Substitutions in a minibinder directed at ribosome-binding factor A

The target is ribosome-binding factor A from Parasynechococcus marenigrum.

Target sequence: MAQGRRVERVAALIRKETSELLINGIRDERVHQGMVSITNVEVSGDLQHCKIFVSIFGDEASQLQVMEGLQAASGYLKGELGRRLQMRRAPDVVFQLDRGIERGTSVLGLLNKLEDERKERGEIPAGSDELPAE

Starting minibinder, 83 residues: HPSFEEVAEVYIKYTDDPEVKEALEKIARKFDEVFAKVRGNKRLERKLKFYTHTASLDVLRGESPREVVRRALEEAEEVLAEQ

All structures and binding effects described here are computed predictions, not measurements.

The first step makes two substitutions in the binder's first helix, E9R and V10E, which together are predicted to strengthen binding. Position 9 has no stable contact with the target before or after, while Glu10 lies against target Phe57 as the valine did. Binder Phe4 also comes to rest on target Met35. This added nonpolar contact may help, but the gain cannot be assigned to either substitution. The variant becomes the current lead.

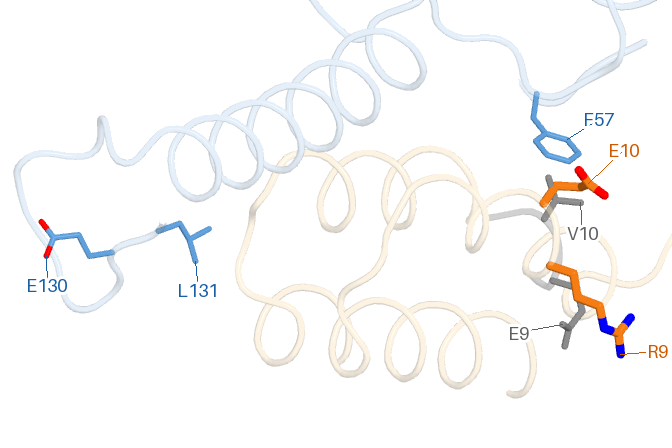
V10E and E9R with target Phe57, Glu130 and Leu131; in the close-ups, old side chains are gray, new ones orange and target residues blue. Here and below, any dashes link polar atoms that lie close in one sampled model; the text counts only contacts that most of the models share.

The next substitution, L57A in the third helix, is predicted to weaken binding greatly. The leucine packs against target Ser55 and Ile101, whereas alanine only grazes Ser37, Thr39 and Ile101. Binder Thr54 also loses its hydrogen bonding to target Ser37, and binder Arg61 its salt bridge to target Asp98. The bulk of leucine probably both fills space and steadies the neighbouring polar contacts. Leu57 is retained.

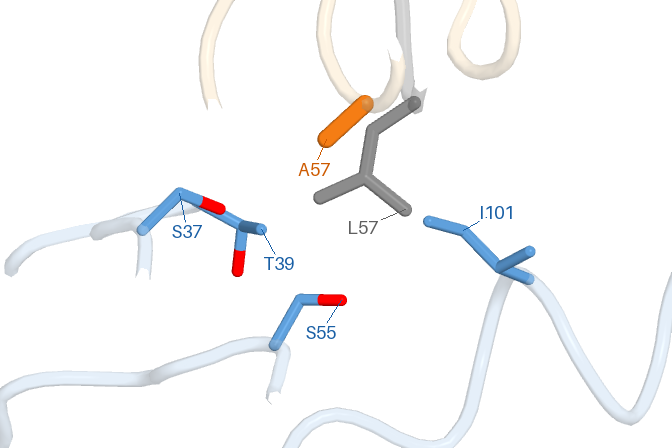
L57A with target Ser37, Thr39, Ser55 and Ile101.

Step three pairs K47N with F50V, both in the third helix, and predicted binding is much weaker. Asn47 keeps the lysine's contact with target Ile23. Val50 also reaches only Ile23, where phenylalanine additionally covered target Ser19, Val36 and Ser37, and binder Arg46 loses its salt bridge to target Glu29. Valine seems too short to span the target's helix and strand, although its effect is not isolated. Neither substitution is kept.

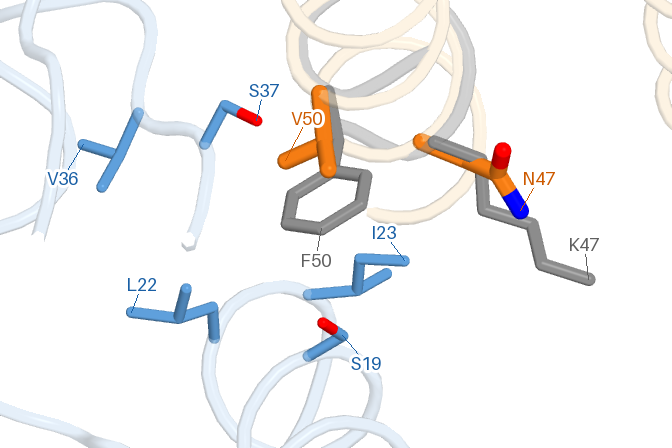
F50V and K47N with target Ser19, Leu22, Ile23, Val36 and Ser37.

Combining Y11A, H53N and L57K is predicted to weaken binding severely. The variant cannot be placed reliably on the target, so its contacts are unknown. In the current lead, which stands, Tyr11 meets target Phe57, His53 lies across the target's strands, and Leu57 touches target Ser55 and Ile101. Removing two rings and putting a charge beside an isoleucine plausibly costs too much packing at once.

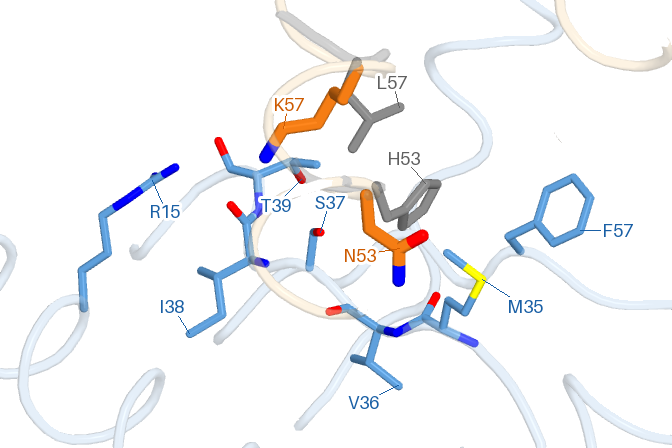
H53N and L57K laid onto the earlier design's pose, with target Met35, Val36, Ser37, Thr39 and Phe57.

In step five, H53F alone is predicted to weaken binding. Phenylalanine keeps the histidine's packing against target Met35, Val36, Ser37, Ser55 and Phe57 and adds Ile56, but cannot hydrogen-bond to Ser55. Elsewhere, binder Tyr14 leaves target Ile101, and binder Thr54 loses a backbone hydrogen bond to target Ser37. The larger, rigid ring may fit too poorly to repay the lost polar contacts, and it is not adopted.

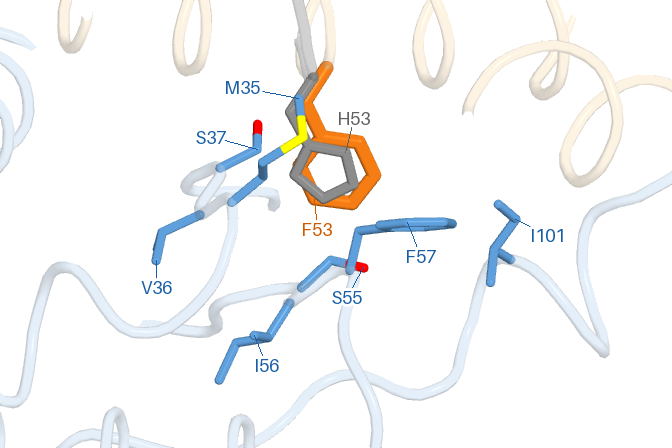
H53F with target Met35, Val36, Ser37, Ser55, Ile56 and Phe57.

With R46V and F50A, the prediction is a large loss of binding, and no dependable bound arrangement emerges. In the current lead, Arg46 rests on target Ile23 and His32, hydrogen-bonds to Asn24 and pairs with Glu29, while binder Phe50 spans target Ile23 and Val36. Shortening both side chains probably removes much of the third helix's hold on this region. The current lead is unchanged.

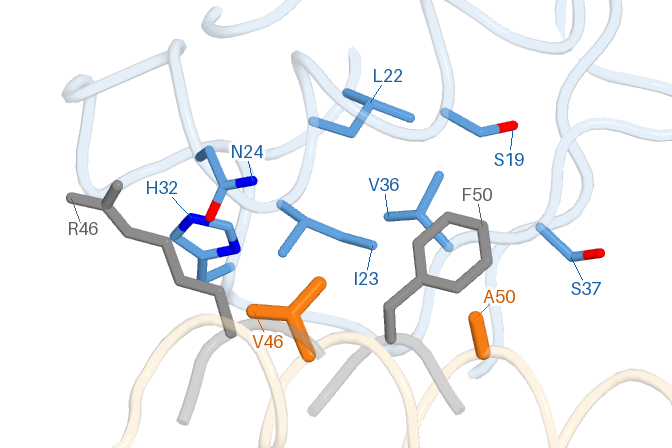
R46V and F50A with target Ser19, Ile23, Asn24, His32, Val36 and Ser37.

Step seven, H53L, is predicted to strengthen binding. Leucine sits against target Met35, Val36, Ser37 and Phe57, giving up the histidine's hydrogen bonding to Ser55. The backbone hydrogen bond from binder Thr54 to target Ser37 goes too. Phenylalanine incurred these same losses, so shape is the likely difference: a medium-sized aliphatic side chain appears to fit this largely nonpolar patch better than either ring. Leu53 joins the current lead.

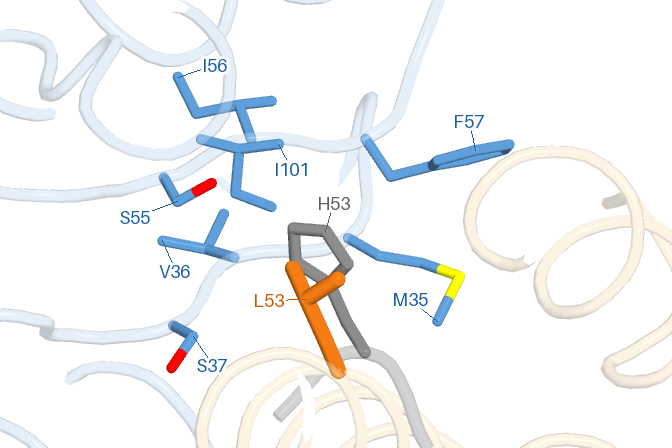
H53L with target Met35, Val36, Ser37, Ser55 and Phe57.

E10V, which restores the starting residue in the first helix, is predicted to weaken binding sharply. Glu10 lies against target Phe57, and with valine the binder no longer has a trustworthy position on the target. The contacts do not explain this, since valine touched the same ring in the starting design. Glu10 stays.

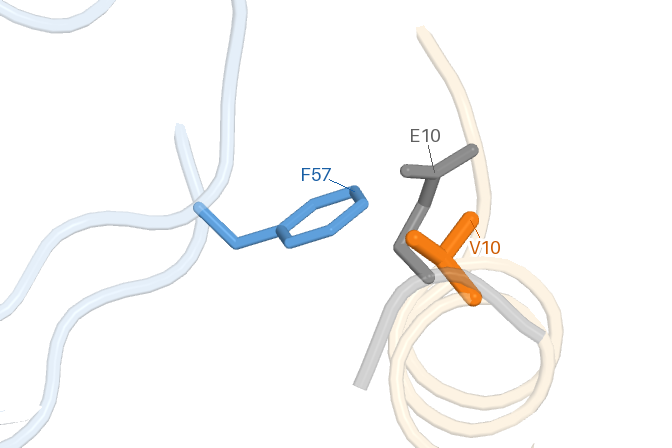
E10V laid onto the earlier design's pose, with target Phe57.

Further along the first helix, Y14L leaves predicted binding about the same. Tyrosine leans on target Ile101 and Thr105, whereas leucine only brushes these residues and Gly104. The ring's packing therefore seems to contribute little. The current lead keeps Tyr14 at this step.

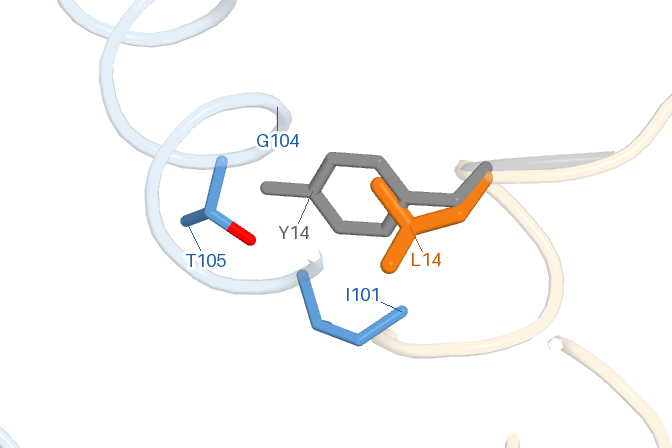
Y14L with target Ile101, Gly104 and Thr105.

Step ten combines I12S, Y14L and F50M and is predicted to strengthen binding. Position 12 makes no lasting target contact, and Leu14 just skims target Gly104. Met50 keeps target Ser19 and Ile23 but trades Val36 and Ser37 for Leu22. In addition, binder Arg43 meets target Ile23, binder Arg46 hydrogen-bonds to the backbone of target Asn24, and binder Leu53 reaches target Ile56. A long, flexible methionine may settle more comfortably against the target's helix, though its effect is not separated from the others. All three substitutions enter the current lead.

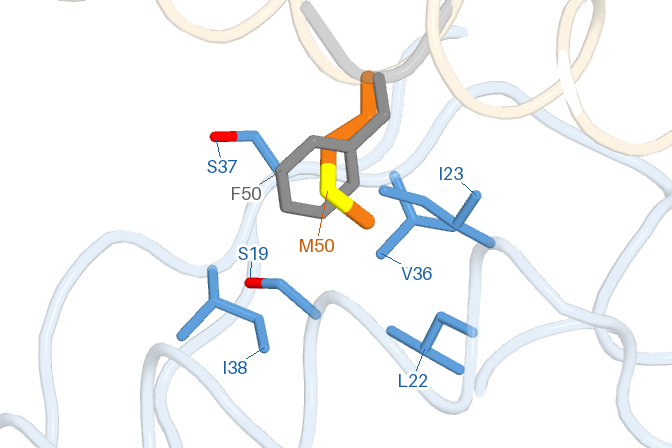
F50M with target Ser19, Leu22, Ile23, Val36 and Ser37.

K26R and T52A together make no appreciable difference to predicted binding. Position 26, in the second helix, has no consistent contact with the target. Thr52 only grazes target Met35, and alanine loses that touch. Binder Pro2 gains contact with target Met35 while binder Leu53 leaves target Ile56, shifts that appear minor or offsetting. Neither substitution is carried forward.

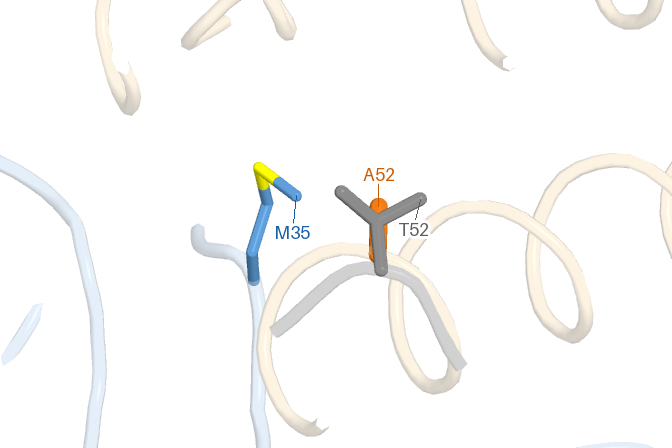
T52A with target Met35.

Step twelve applies E10V and L14Y, and predicted binding is essentially unchanged. Val10 takes over the contact with target Phe57, and Tyr14 returns to target Ile101. This variant differs from that of step eight only in having Ser12 and Met50, so the cost of valine at position 10 evidently depends on the rest of the binder. The current lead retains Glu10 and Leu14.

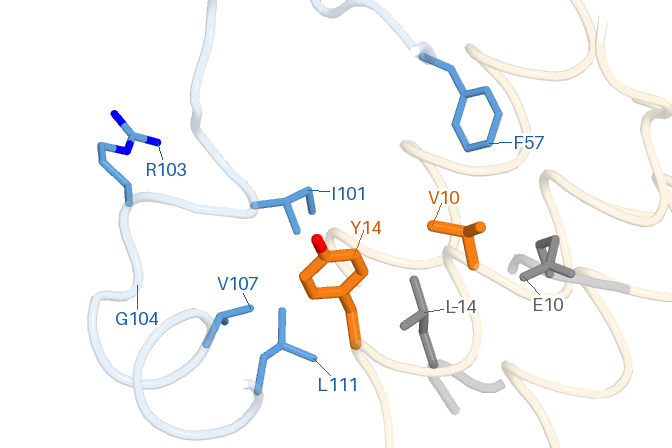
L14Y and E10V with target Phe57, Ile101 and Gly104.

Three substitutions in the third helix, R43E, R46Q and L53F, are predicted to weaken binding greatly, leaving the binder's placement uncertain. In the current lead both arginines lie against target Ile23, and binder Arg46 hydrogen-bonds to the target backbone there. Their replacement shortens both side chains and makes the region more negative, while phenylalanine at 53 was already unfavorable in step five. Any of these may contribute, and none is kept.

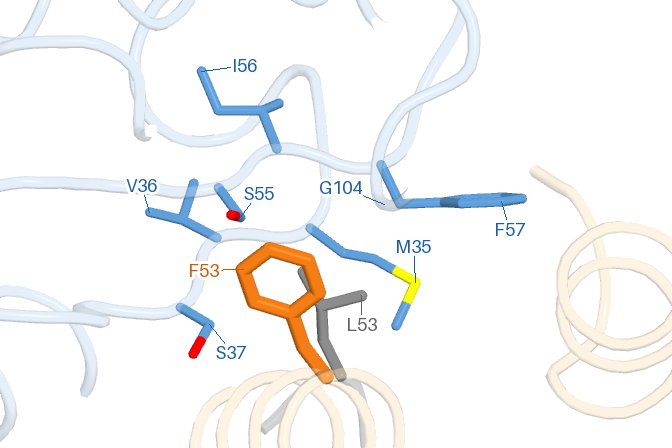
L53F laid onto the earlier design's pose, with target Met35, Val36, Ser37, Ile56 and Phe57.

For L14F, R46W and L57F, the prediction is much weaker binding. Phe14 packs against target Ile101 and Glu102, and binder Phe57 against target Thr39, Asp98 and Ile101. Trp46 spreads over target Leu22, Ile23, Val31, His32 and Val36, hydrogen-bonding to the backbone of Leu22 instead of Ile23 and Asn24. Binder Arg61, however, loses its packing on target Thr39 and Ile101. The contacts do not fully explain so large a loss, though bulky rings may gain their own contacts by displacing better ones. The variant is set aside.

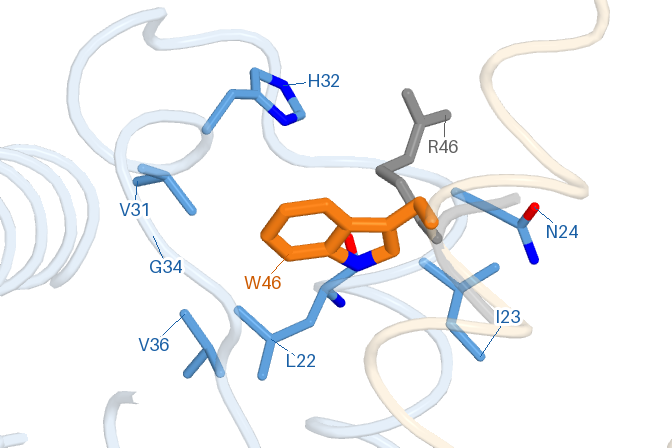
R46W with target Leu22, Ile23, Asn24, Val31, His32 and Val36.

Step fifteen, Y11W with L53T, is predicted to weaken binding by a wide margin. Trp11 still meets target Phe57, but Thr53 touches only target Ser37, abandoning Met35, Val36, Ile56 and Phe57. The small, polar threonine probably leaves this nonpolar surface poorly covered, although tryptophan may share responsibility. Tyr11 and Leu53 remain in the current lead.

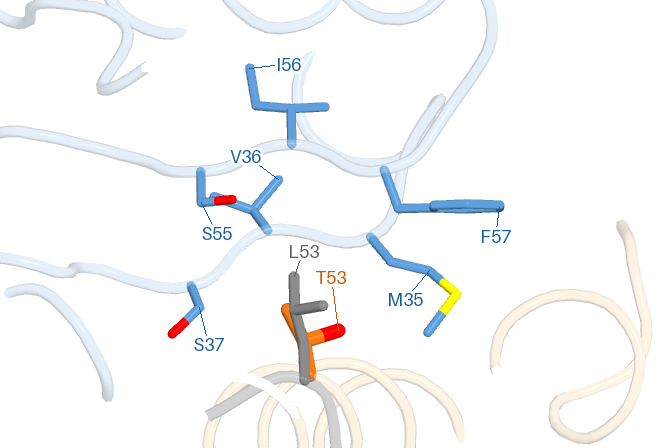
L53T with target Met35, Val36, Ser37, Ile56 and Phe57.

E6M, in the first helix, has little effect on predicted binding. Glutamate and methionine alike make only glancing contact with target Phe57, so the added hydrophobicity presumably has little to work on. Binder Arg46 exchanges its hydrogen bond to target Asn24 for a salt bridge to Glu29. The substitution is not retained.

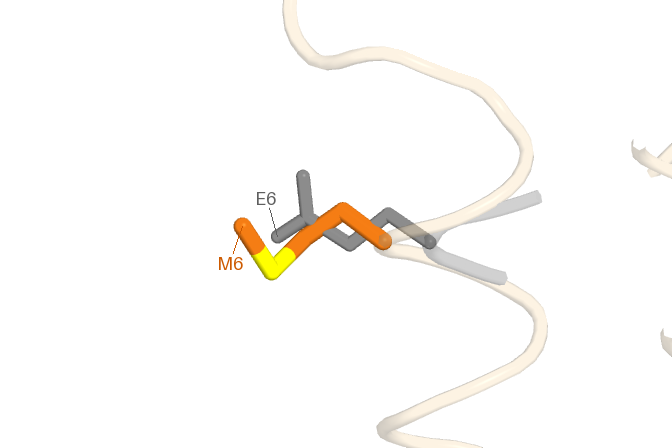
E6M, with no target residue near enough to be drawn.

Step seventeen introduces L57M, L60F and R61H in the third helix and is predicted to weaken binding. Met57 and Phe60 both preserve contact with target Ile101, and the methionine adds target Ser55. His61 has no stable partner, whereas arginine lay against target Thr39 and Ile101 and formed a salt bridge with Asp98. Losing that reach and charge is a plausible cause, though it is not tested alone. The current lead stands.

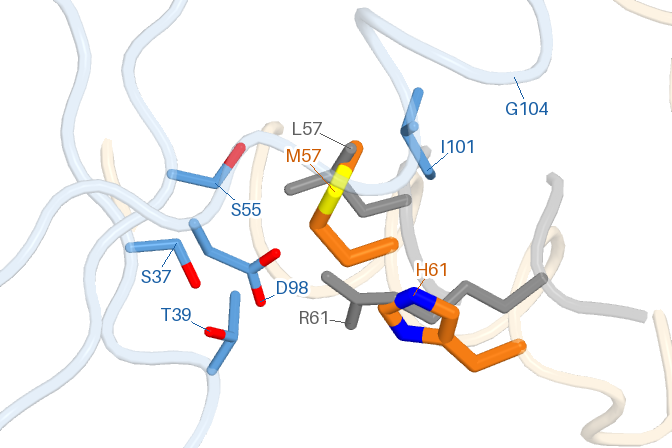
L57M and R61H with target Thr39, Ser55, Asp98 and Ile101.

K47L together with L53Y is predicted to weaken binding severely, and the modelled complex is too uncertain to supply new contacts. In the current lead, Lys47 rests on target Ile23 and Leu53 on the target's strands. A poor fit for tyrosine would agree with the results for phenylalanine at 53, but K47L cannot be excluded. Neither is adopted.

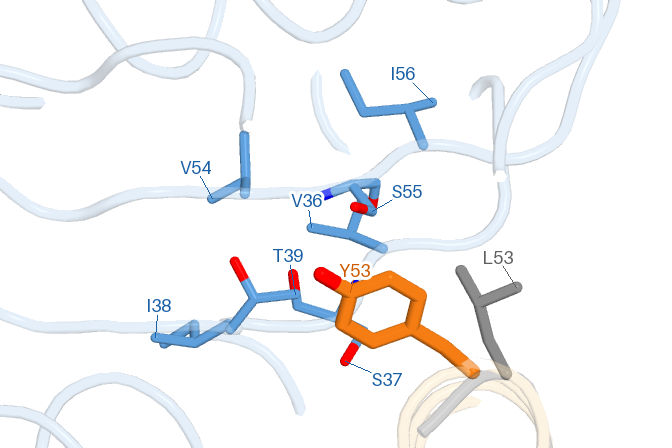
L53Y laid onto the earlier design's pose, with target Val36, Ser37, Ile38, Ser55 and Ile56.

The best design overall is the one from step ten, carrying E9R, V10E, I12S, Y14L, F50M and H53L. It is predicted to bind far more strongly than the starting design, and its interface is modelled with confidence.

Final sequence: HPSFEEVAREYSKLTDDPEVKEALEKIARKFDEVFAKVRGNKRLERKLKMYTLTASLDVLRGESPREVVRRALEEAEEVLAEQ

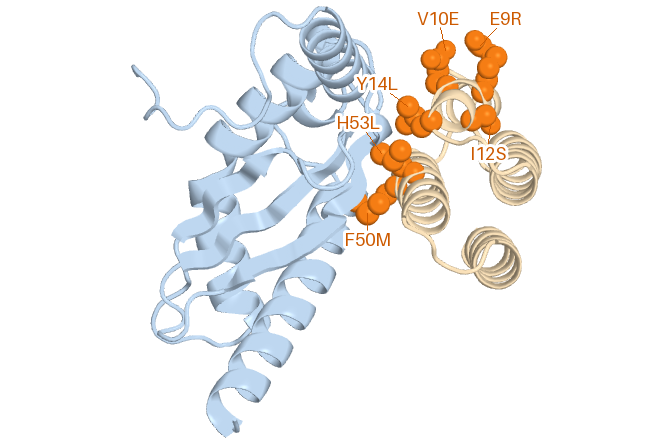
The whole final complex, with the target pale blue, the binder pale orange and side chains that differ from the start as orange spheres.

The predictions favor a binder whose third helix lays well-fitting aliphatic side chains along the target. Position 53, over target Met35, Val36, Ser37 and Phe57, does best with leucine, which outperforms a hydrogen-bonding histidine. Position 57 favors leucine against target Ile101, and position 50 a large nonpolar residue, methionine in the best design, against target Ser19, Leu22 and Ile23. The favored designs also keep polar contacts around this core: binder Arg46 to the target backbone at Ile23 and Asn24, binder Thr54 to target Ser37, and binder Arg61 to target Asp98. From the first helix, Val7, Glu10 and Tyr11 surround target Phe57, with the glutamate mattering in one background but apparently not in another.

Binder positions 6, 14, 26 and 52 appear tolerant. The predictions argue directly against alanine at 57 and phenylalanine at 53. Less directly, because the substitutions came in groups, they disfavor small residues at 50, tyrosine or small polar residues at 53, lysine or phenylalanine at 57, and replacement of Arg46 or Arg61. On this surface, they reward side chains of suitable size and shape more than added bulk.